# Editing a nanobody against a Dyadobacter CN hydrolase domain-containing protein

Target, a CN hydrolase domain-containing protein from Dyadobacter: MLVFIPNQPRQVYSKQYLHADEEPYFIPGRKPVLIRWKERTISFAICYEVFVPEHACNVIQNGADIYIASVAKSAKGVVRAYKRLAQIAGDFGITVLMANSVGYQDNFQSAGFSASWSKDGELAGQLGDEADKLLLFNL

Starting nanobody: QVQLQESGGGLVQAGGSLRLSCKASGISIIPYRMTWYRQAPGKERELVALITSGGNTYTVDSVKGRFTISRDNVQNTVYLEMNNLKPEDTAVYYCNAKNMDTYRSYWGQGTQVTVSS

Backbone model:
Amino acid sequence: MLVFIPNQPRQVYSKQYLHADEEPYFIPGRKPVLIRWKERTISFAICYEVFVPEHACNVIQNGADIYIASVAKSAKGVVRAYKRLAQIAGDFGITVLMANSVGYQDNFQSAGFSASWSKDGELAGQLGDEADKLLLFNL
Amino acid sequence: QVQLQESGGGLVQAGGSLRLSCKASGISIIPYRMTWYRQAPGKERELVALITSGGNTYTVDSVKGRFTISRDNVQNTVYLEMNNLKPEDTAVYYCNAKNMDTYRSYWGQGTQVTVSS
Repeated sequence: MLVFIPNQPRQVYSKQYLHADEEPYFIPGRKPVLIRWKERTISFAICYEVFVPEHACNVIQNGADIYIASVAKSAKGVVRAYKRLAQIAGDFGITVLMANSVGYQDNFQSAGFSASWSKDGELAGQLGDEADKLLLFNL
Repeated sequence: QVQLQESGGGLVQAGGSLRLSCKASGISIIPYRMTWYRQAPGKERELVALITSGGNTYTVDSVKGRFTISRDNVQNTVYLEMNNLKPEDTAVYYCNAKNMDTYRSYWGQGTQVTVSS
């Protein structure tokens, strides 16, 4: 995952917790990436990592206020991801964002439905399955 | 002046119990997420348990079922009830308060817990 912040060098987050089918092909990243922005600490998750309890615990332990998940999920996968991301938001009292693709990739259809959750675990914003839409939220 | 003061630490035998307190002054804990951390000698500080301003709790797996976090907003105090203590629970325990709307954060000075075999 590439991270761009105005007037700052590009940063790279490498997935720390691989799915079992990824392990033969990839080496896990060893360092969390936490971004300071306007007194907030932003953390990142890639796909499967949202389901790894140790990942969520680690970012909270390092002071995360905002949890951004980048995923590529089918419609069925979105249902599972929504439940988990709402739980993370409510359990830790943090804002959670999910960015999901729309369209065909890796031999499956990504369903969209990018969304946000407030600190109480409630859905705060949601996109549909249309391409080229923006989800706006206040920090 | 904001201050978090931990108390209730000490020496206890394995299998024993302690109750840690974190009393705040200079702020109300009501809007704050309250967190207990611990640090053993030569180790990194680790999360133990947290309680949100709304009362939701999280406890790490290594102490789940043995430790319970709670808050008393009237007494302006957060507690960590520790049961069935083990030698590996020996550490300095720190209280942290973080406002999740303003992101202001405060730390206590810590209290020593020592569990003998």

All structures here are computed, and every statement about binding is a prediction drawn from a modelled interface, not a measurement. Residues are numbered sequentially along each chain, without an antibody numbering scheme.

The site combines helical and loop surfaces. On the helical side, the nanobody's Leu50 and Tyr58, both in CDR2, lie against target Phe92, and Tyr58 also reaches target Cys57. Framework Leu47 meets target Gln61. Binder Arg33 in CDR1 and Asn56 in CDR2 hydrogen-bond to the target backbone at Phe92 and Gly90, respectively.

CDR3 covers a more highly charged area. Its Lys98 forms a salt bridge with target Asp65, and its Asp101 forms one with target Lys119. Binder Met100 rests against both of these loop residues, while Tyr103 lies on target Arg40 and Asp65.

Each design makes one edit to the reference, meaning the best design so far. The starting nanobody is the first reference.

## Design 1: p.Arg33Leu

The p.Arg33Leu variant is predicted to bind the target worse, and is dropped. In the reference, this CDR1 arginine hydrogen-bonds to the backbone of target Phe92. With leucine, the nanobody cannot be placed on the target with confidence. Leucine is shorter and has no side-chain hydrogen-bond donor, so the loss of that polar link is a plausible cause.

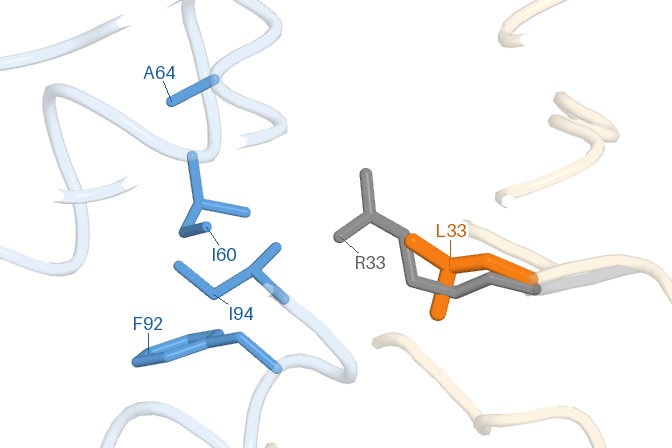
The p.Arg33Leu variant laid onto the earlier pose, with the old side chain in gray, the new one in orange, and target Ile60, Ala64, Phe92 and Ile94 in blue. Each close-up shows one of several predicted models, with close polar atoms joined by dashes; the description keeps to bonds found in a majority of the models.

## Design 2: p.Tyr103Trp

The predicted outcome for p.Tyr103Trp, compared with the reference, is a gain in binding. Tyrosine at this CDR3 position lies against target Arg40 and Asp65. Tryptophan keeps those contacts and extends to target Ile66 and Leu139. Its larger ring system seems well suited to a patch where aliphatic side chains adjoin charged ones.

The rest of the interface adjusts too. Binder Arg33 gains a salt bridge with target Asp65, Thr52 settles against target Phe92, and Asn56 against target Asp91, while Leu50 draws away from Phe92. The benefit may therefore be partly indirect. This design becomes the reference, and Trp103 is carried forward.

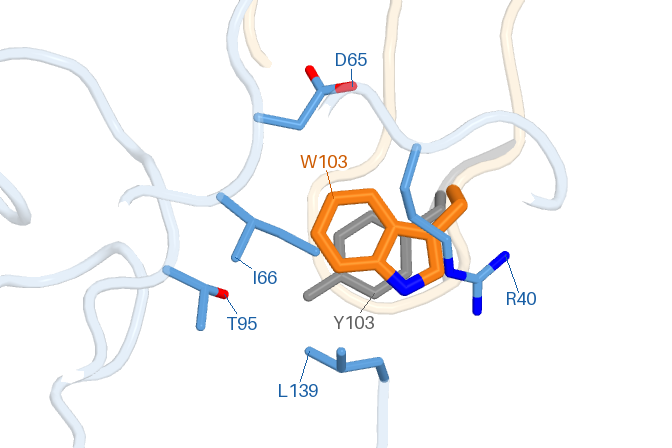
The p.Tyr103Trp edit, with the old binder laid onto the new pose, beside target Arg40, Asp65, Ile66, Thr95 and Leu139.

## Design 3: p.Asn56Tyr

Upon p.Asn56Tyr, the complex is predicted to form far less readily. The CDR2 asparagine hydrogen-bonds to the backbone of target Gly90 and rests on Asp91, whereas the tyrosine variant has no reliable binding geometry. A compact amide can approach a backbone closely. Tyrosine carries its polar group at the far end of a bulky ring, probably too far out to make the same bond.

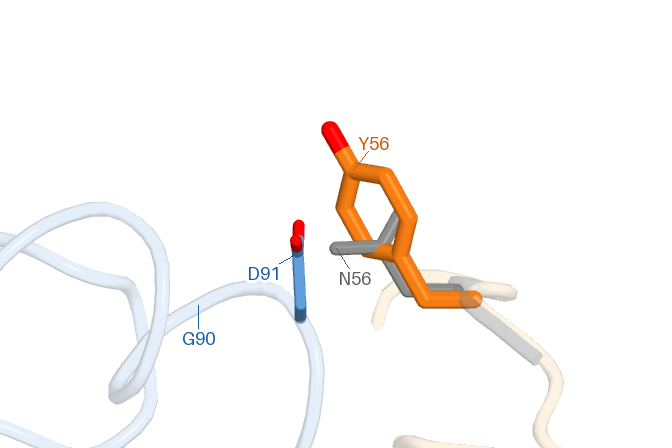
The p.Asn56Tyr edit beside target Gly90 and Asp91.

## Design 4: p.Thr52Ile

With p.Thr52Ile applied, binding is expected to be greatly reduced. Threonine in CDR2 sits against target Phe92 and Gly93, and isoleucine keeps only the Phe92 contact. Nearby, binder Asn56 loses both its hydrogen bond to target Gly90 and its contact with Asp91.

Both side chains branch at the beta carbon, but isoleucine is larger and lacks the hydroxyl. That difference appears enough to disturb how the loop sits on the target.

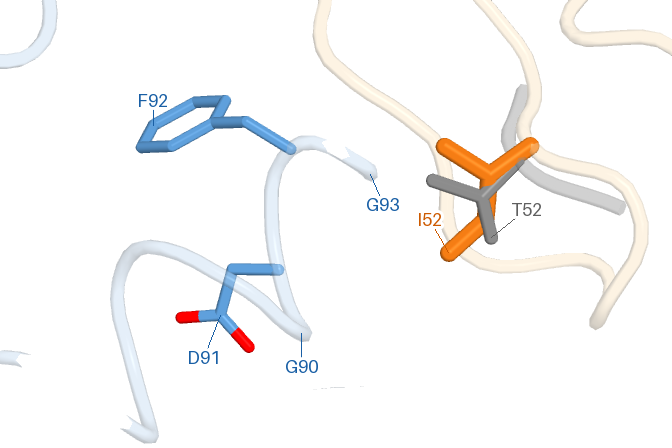
The p.Thr52Ile edit beside target Gly90, Asp91, Phe92 and Gly93.

## Design 5: p.Ser53Gly

For the p.Ser53Gly variant, predicted binding persists essentially unchanged. This CDR2 serine only grazes target Lys119 and Asp120, and glycine makes no lasting contact. The serine side chain seems to contribute little, so removing it costs little. The reference keeps Ser53.

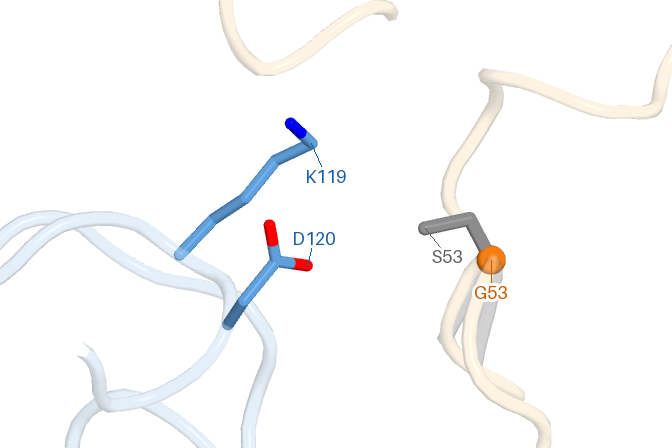
The p.Ser53Gly edit near target Lys119 and Asp120.

## Design 6: p.Trp103Asn

The p.Trp103Asn variant is dropped, with far weaker predicted binding. Tryptophan spans target Arg40, Asp65, Ile66 and Leu139, and replacing it with asparagine leaves the docking uncertain. A small amide might look like a reasonable partner for charged residues, but it cannot cover the same area. The predicted order of tryptophan, then tyrosine, then asparagine suggests that broad aromatic surface is what matters here.

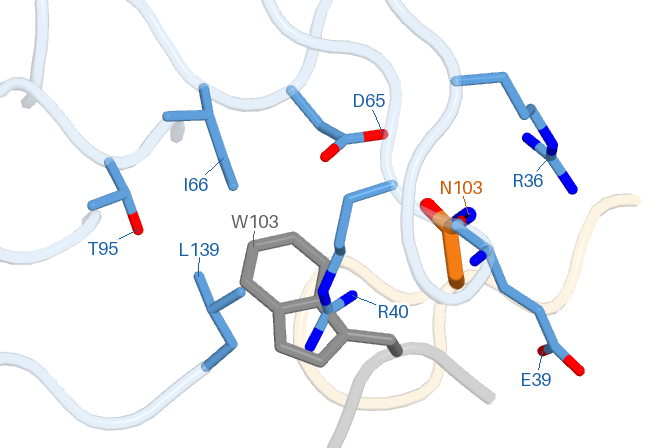
The p.Trp103Asn edit among target residues including Arg40, Asp65, Ile66 and Leu139.

## Design 7: p.Tyr58Lys

Against the reference, the predicted outcome for p.Tyr58Lys is a large loss. This CDR2 tyrosine now lies across target Cys57, Ile60, Gln61 and Phe92, and hydrogen-bonds to Gln61. No dependable complex emerges with lysine. Tyrosine offers a flat face to this mostly nonpolar helical patch, along with hydrogen-bonding capacity. Lysine probably fails because it substitutes a flexible chain and a charge that has no acidic partner among those residues.

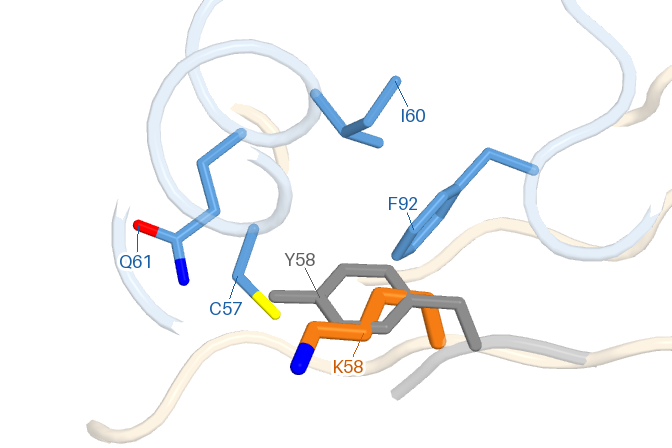
The p.Tyr58Lys edit beside target Cys57, Ile60, Gln61 and Phe92.

## Design 8: p.Leu50Trp

Upon p.Leu50Trp, the modelled complex forms much less readily. Leucine in CDR2 only brushes target Ile60 and Phe92, which might suggest room for a larger hydrophobic residue. Yet the tryptophan variant finds no convincing position on the target. The rigid indole may crowd the target or neighbouring binder side chains. Light contact does not necessarily mean there is a cavity to fill.

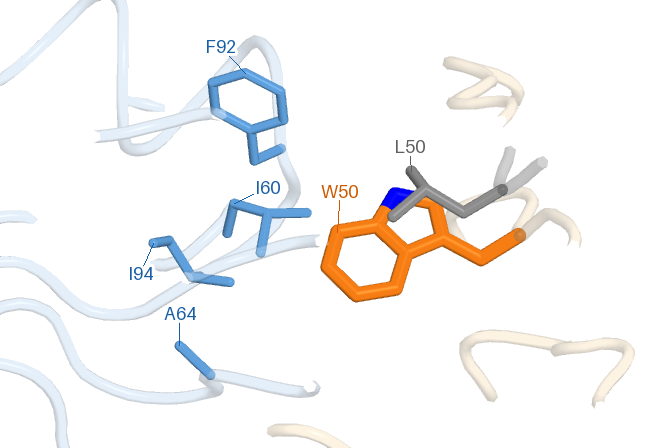
The p.Leu50Trp edit beside target Ile60, Ala64, Phe92 and Ile94.

## Design 9: p.Arg33Tyr

With p.Arg33Tyr applied, predicted binding is sharply reduced. In the current reference, Arg33 both forms a salt bridge with target Asp65 and hydrogen-bonds to the Phe92 backbone. The tyrosine variant cannot be docked reliably. Its hydroxyl can donate a hydrogen bond, but a neutral, rigid ring is unlikely to replace a charged group that links these separate parts of the site.

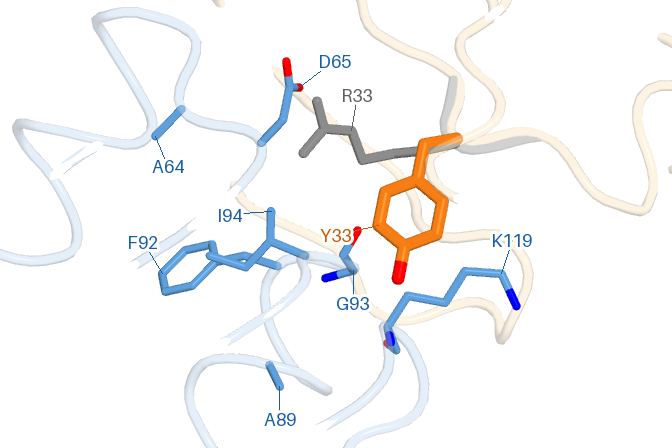
The p.Arg33Tyr variant laid onto the earlier pose, near target residues including Asp65, Phe92, Gly93 and Lys119.

## Design 10: p.Arg33Met

For the p.Arg33Met variant, binding is predicted to deteriorate severely. Methionine preserves some of arginine's length and flexibility, but cannot reproduce the salt bridge to target Asp65 or donate a hydrogen bond to the Phe92 backbone. Its placement on the target is again uncertain. Leucine, tyrosine and methionine differ in shape, yet all fare worse, which points to the missing guanidinium group as the common cause.

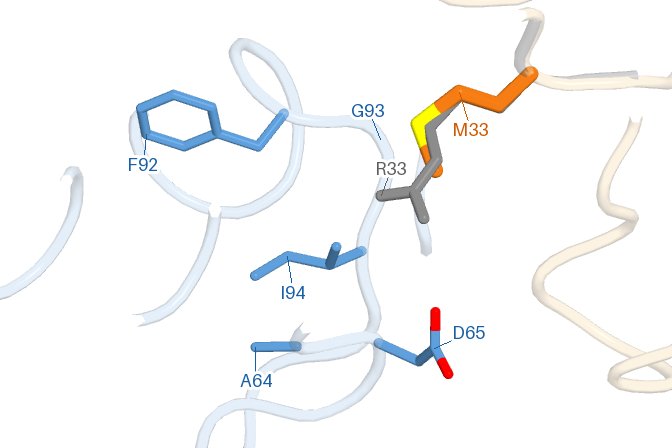
The p.Arg33Met variant laid onto the earlier pose, near target Ala64, Asp65, Phe92, Gly93 and Ile94.

## Design 11: p.Lys98Ile

The p.Lys98Ile variant is expected to bind far worse, and is set aside. The CDR3 lysine lies along target Asp65, forms a salt bridge with it, and hydrogen-bonds to the backbone of target Glu39. With isoleucine, no trustworthy arrangement of the complex is found. A short, branched hydrocarbon can make neither polar interaction, and may leave the Asp65 carboxylate poorly compensated.

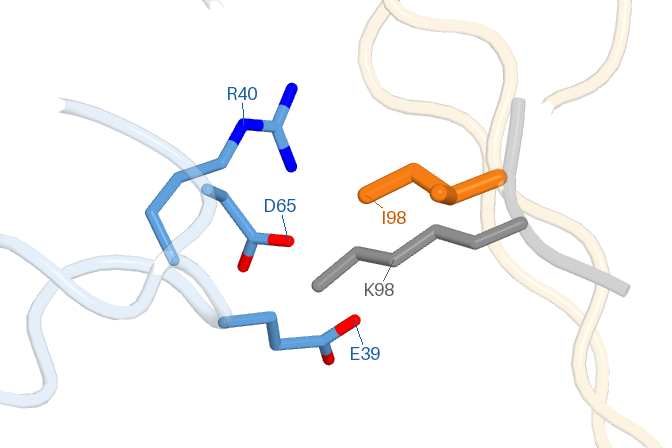
The p.Lys98Ile edit beside target Glu39, Arg40 and Asp65.

## Design 12: p.Thr52His

The computed outcome for p.Thr52His, relative to the reference, is a heavy loss of binding. Threonine fits against target Phe92 and Gly93, but the histidine variant yields no credible binding mode. Histidine is polar and isoleucine is not, so polarity alone does not rescue this position. Both are larger than threonine, suggesting that space is limited.

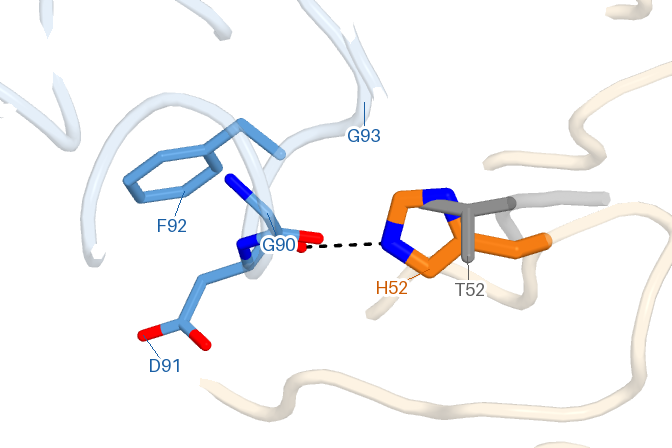
The p.Thr52His edit beside target Gly90, Asp91, Phe92 and Gly93.

## Design 13: p.Gly54Arg

Upon p.Gly54Arg, the complex is predicted to form more readily. Glycine at this CDR2 position has no steady contact with the target. Arginine reaches out to lie against target Asp120 and forms salt bridges with Asp120 and Glu122. A long, positively charged side chain suits this acidic loop, and the new pairings apparently outweigh the loss of binder Asn56's contact with target Asp91. This design becomes the reference, carrying both Arg54 and Trp103.

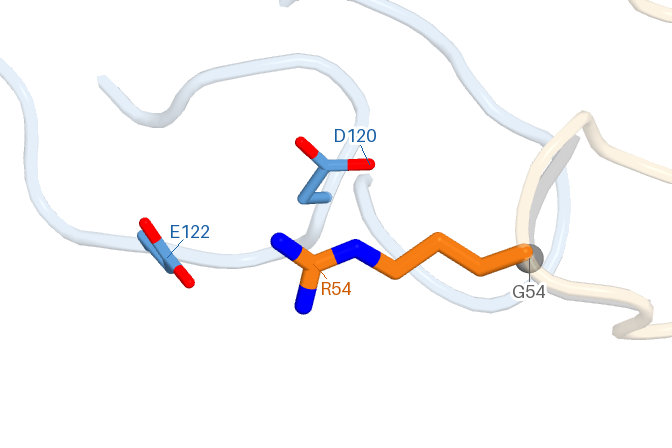
The p.Gly54Arg edit beside target Asp120 and Glu122.

## Design 14: p.Thr52Ile

With p.Thr52Ile applied to the Arg54 reference, predicted binding is greatly reduced. This time isoleucine retains threonine's contacts with target Phe92 and Gly93, and the damage appears elsewhere. Binder Arg33 loses its hydrogen bond to the Phe92 backbone, and Asn56 loses its bond to the Gly90 backbone. Binder Arg54 gives up its salt bridge with target Glu122, while gaining contact and a hydrogen bond with Gly90.

The Asn56 bond disappears in both isoleucine designs. Extra bulk at position 52 thus seems to unsettle its neighbours, even when the edited residue keeps its own contacts.

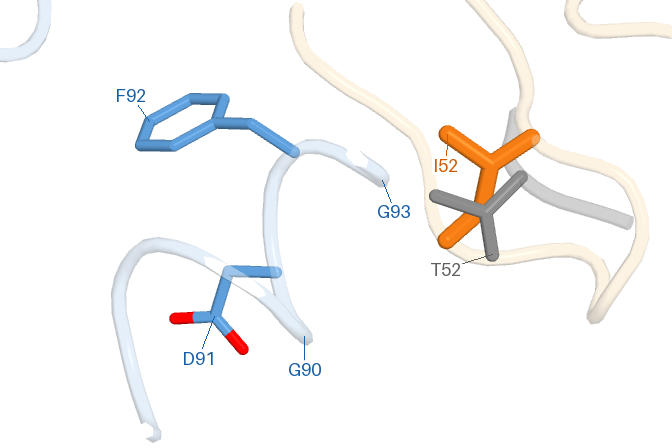
The p.Thr52Ile edit in the Arg54 background, beside target Gly90, Asp91, Phe92 and Gly93.

## Design 15: p.Ser53Pro

For the p.Ser53Pro variant, binding is predicted to deteriorate. Serine's faint contact with target Lys119 and Asp120 disappears, while binder Asn56 regains contact with target Asp91. These changes do not explain the result, since glycine gives up the same faint contact without penalty. Proline restricts the backbone and removes an amide hydrogen, so it may distort the CDR2 loop. Ser53 stays.

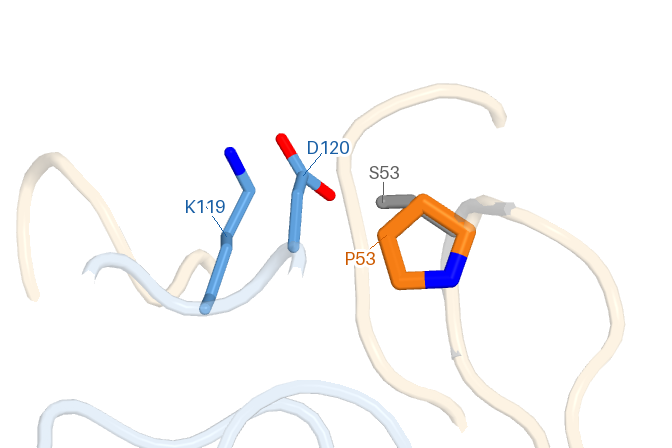
The p.Ser53Pro edit near target Lys119 and Asp120.

## Design 16: p.Ile30Thr

The p.Ile30Thr variant is predicted to bind the target better, and is kept. Neither isoleucine nor threonine at this CDR1 position makes steady contact with the target, so direct contacts do not account for the gain. A smaller, more polar residue might favor a useful loop conformation, but that is conjecture. This design becomes the reference.

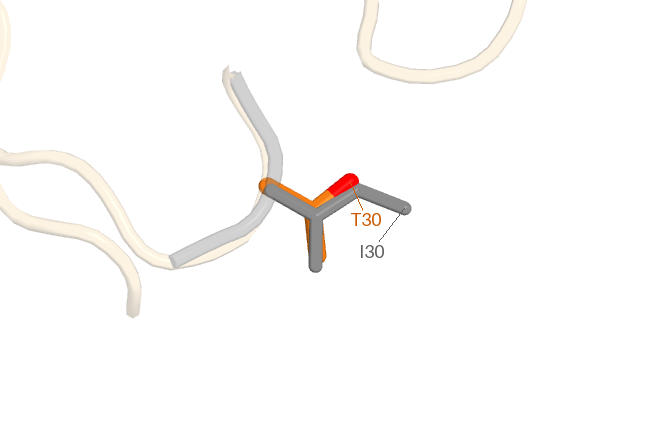
The p.Ile30Thr edit, with no target residue close enough to be drawn.

## The resulting nanobody

The best design overall combines p.Ile30Thr, p.Gly54Arg and p.Tyr103Trp. Its predicted binding is far better than that of the starting nanobody, although confidence in the modelled interface is only moderate.

Final sequence: QVQLQESGGGLVQAGGSLRLSCKASGISITPYRMTWYRQAPGKERELVALITSRGNTYTVDSVKGRFTISRDNVQNTVYLEMNNLKPEDTAVYYCNAKNMDTWRSYWGQGTQVTVSS

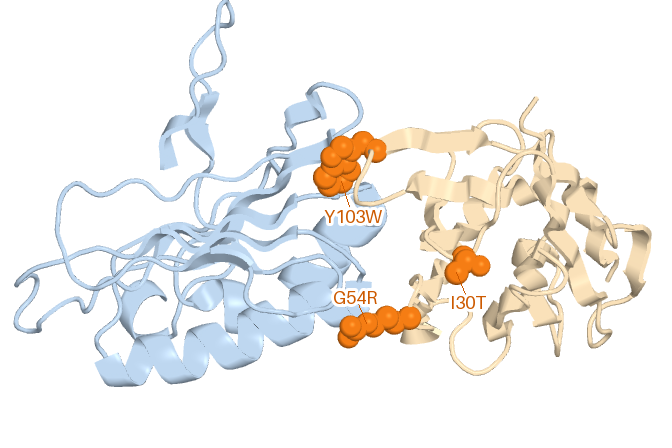
The whole final complex, with the target in pale blue, the binder in pale orange, and the side chains that differ from the start as orange spheres.

## What this target wants from a binder

The predictions favor long, positively charged side chains facing the target's acidic loop residues. Binder Arg33 and Lys98 converge on target Asp65, and each also hydrogen-bonds to the target backbone. Binder Arg54 extends the interface to target Asp120 and Glu122.

They also favor aromatic residues on the broader surfaces: Trp103 over target Arg40, Asp65, Ile66 and Leu139, and Tyr58 over target Cys57, Ile60, Gln61 and Phe92. Around target Gly90 to Gly93, compact residues fare best, namely binder Thr52 and Asn56. Threonine is preferred to isoleucine at binder position 30, for reasons that remain unclear.

In the final model, framework Leu47 and Val60 also rest on target Gln61, Met100 contacts target Asp65 and Lys119, and Asp101 pairs with Lys119. None of these binder positions is varied, so their preferences are unknown.

The predictions argue against uncharged replacements at binder positions 33 and 98, against giving up the aromatic rings at 58 and 103, against added bulk at 50, 52 and 56, and against proline at 53.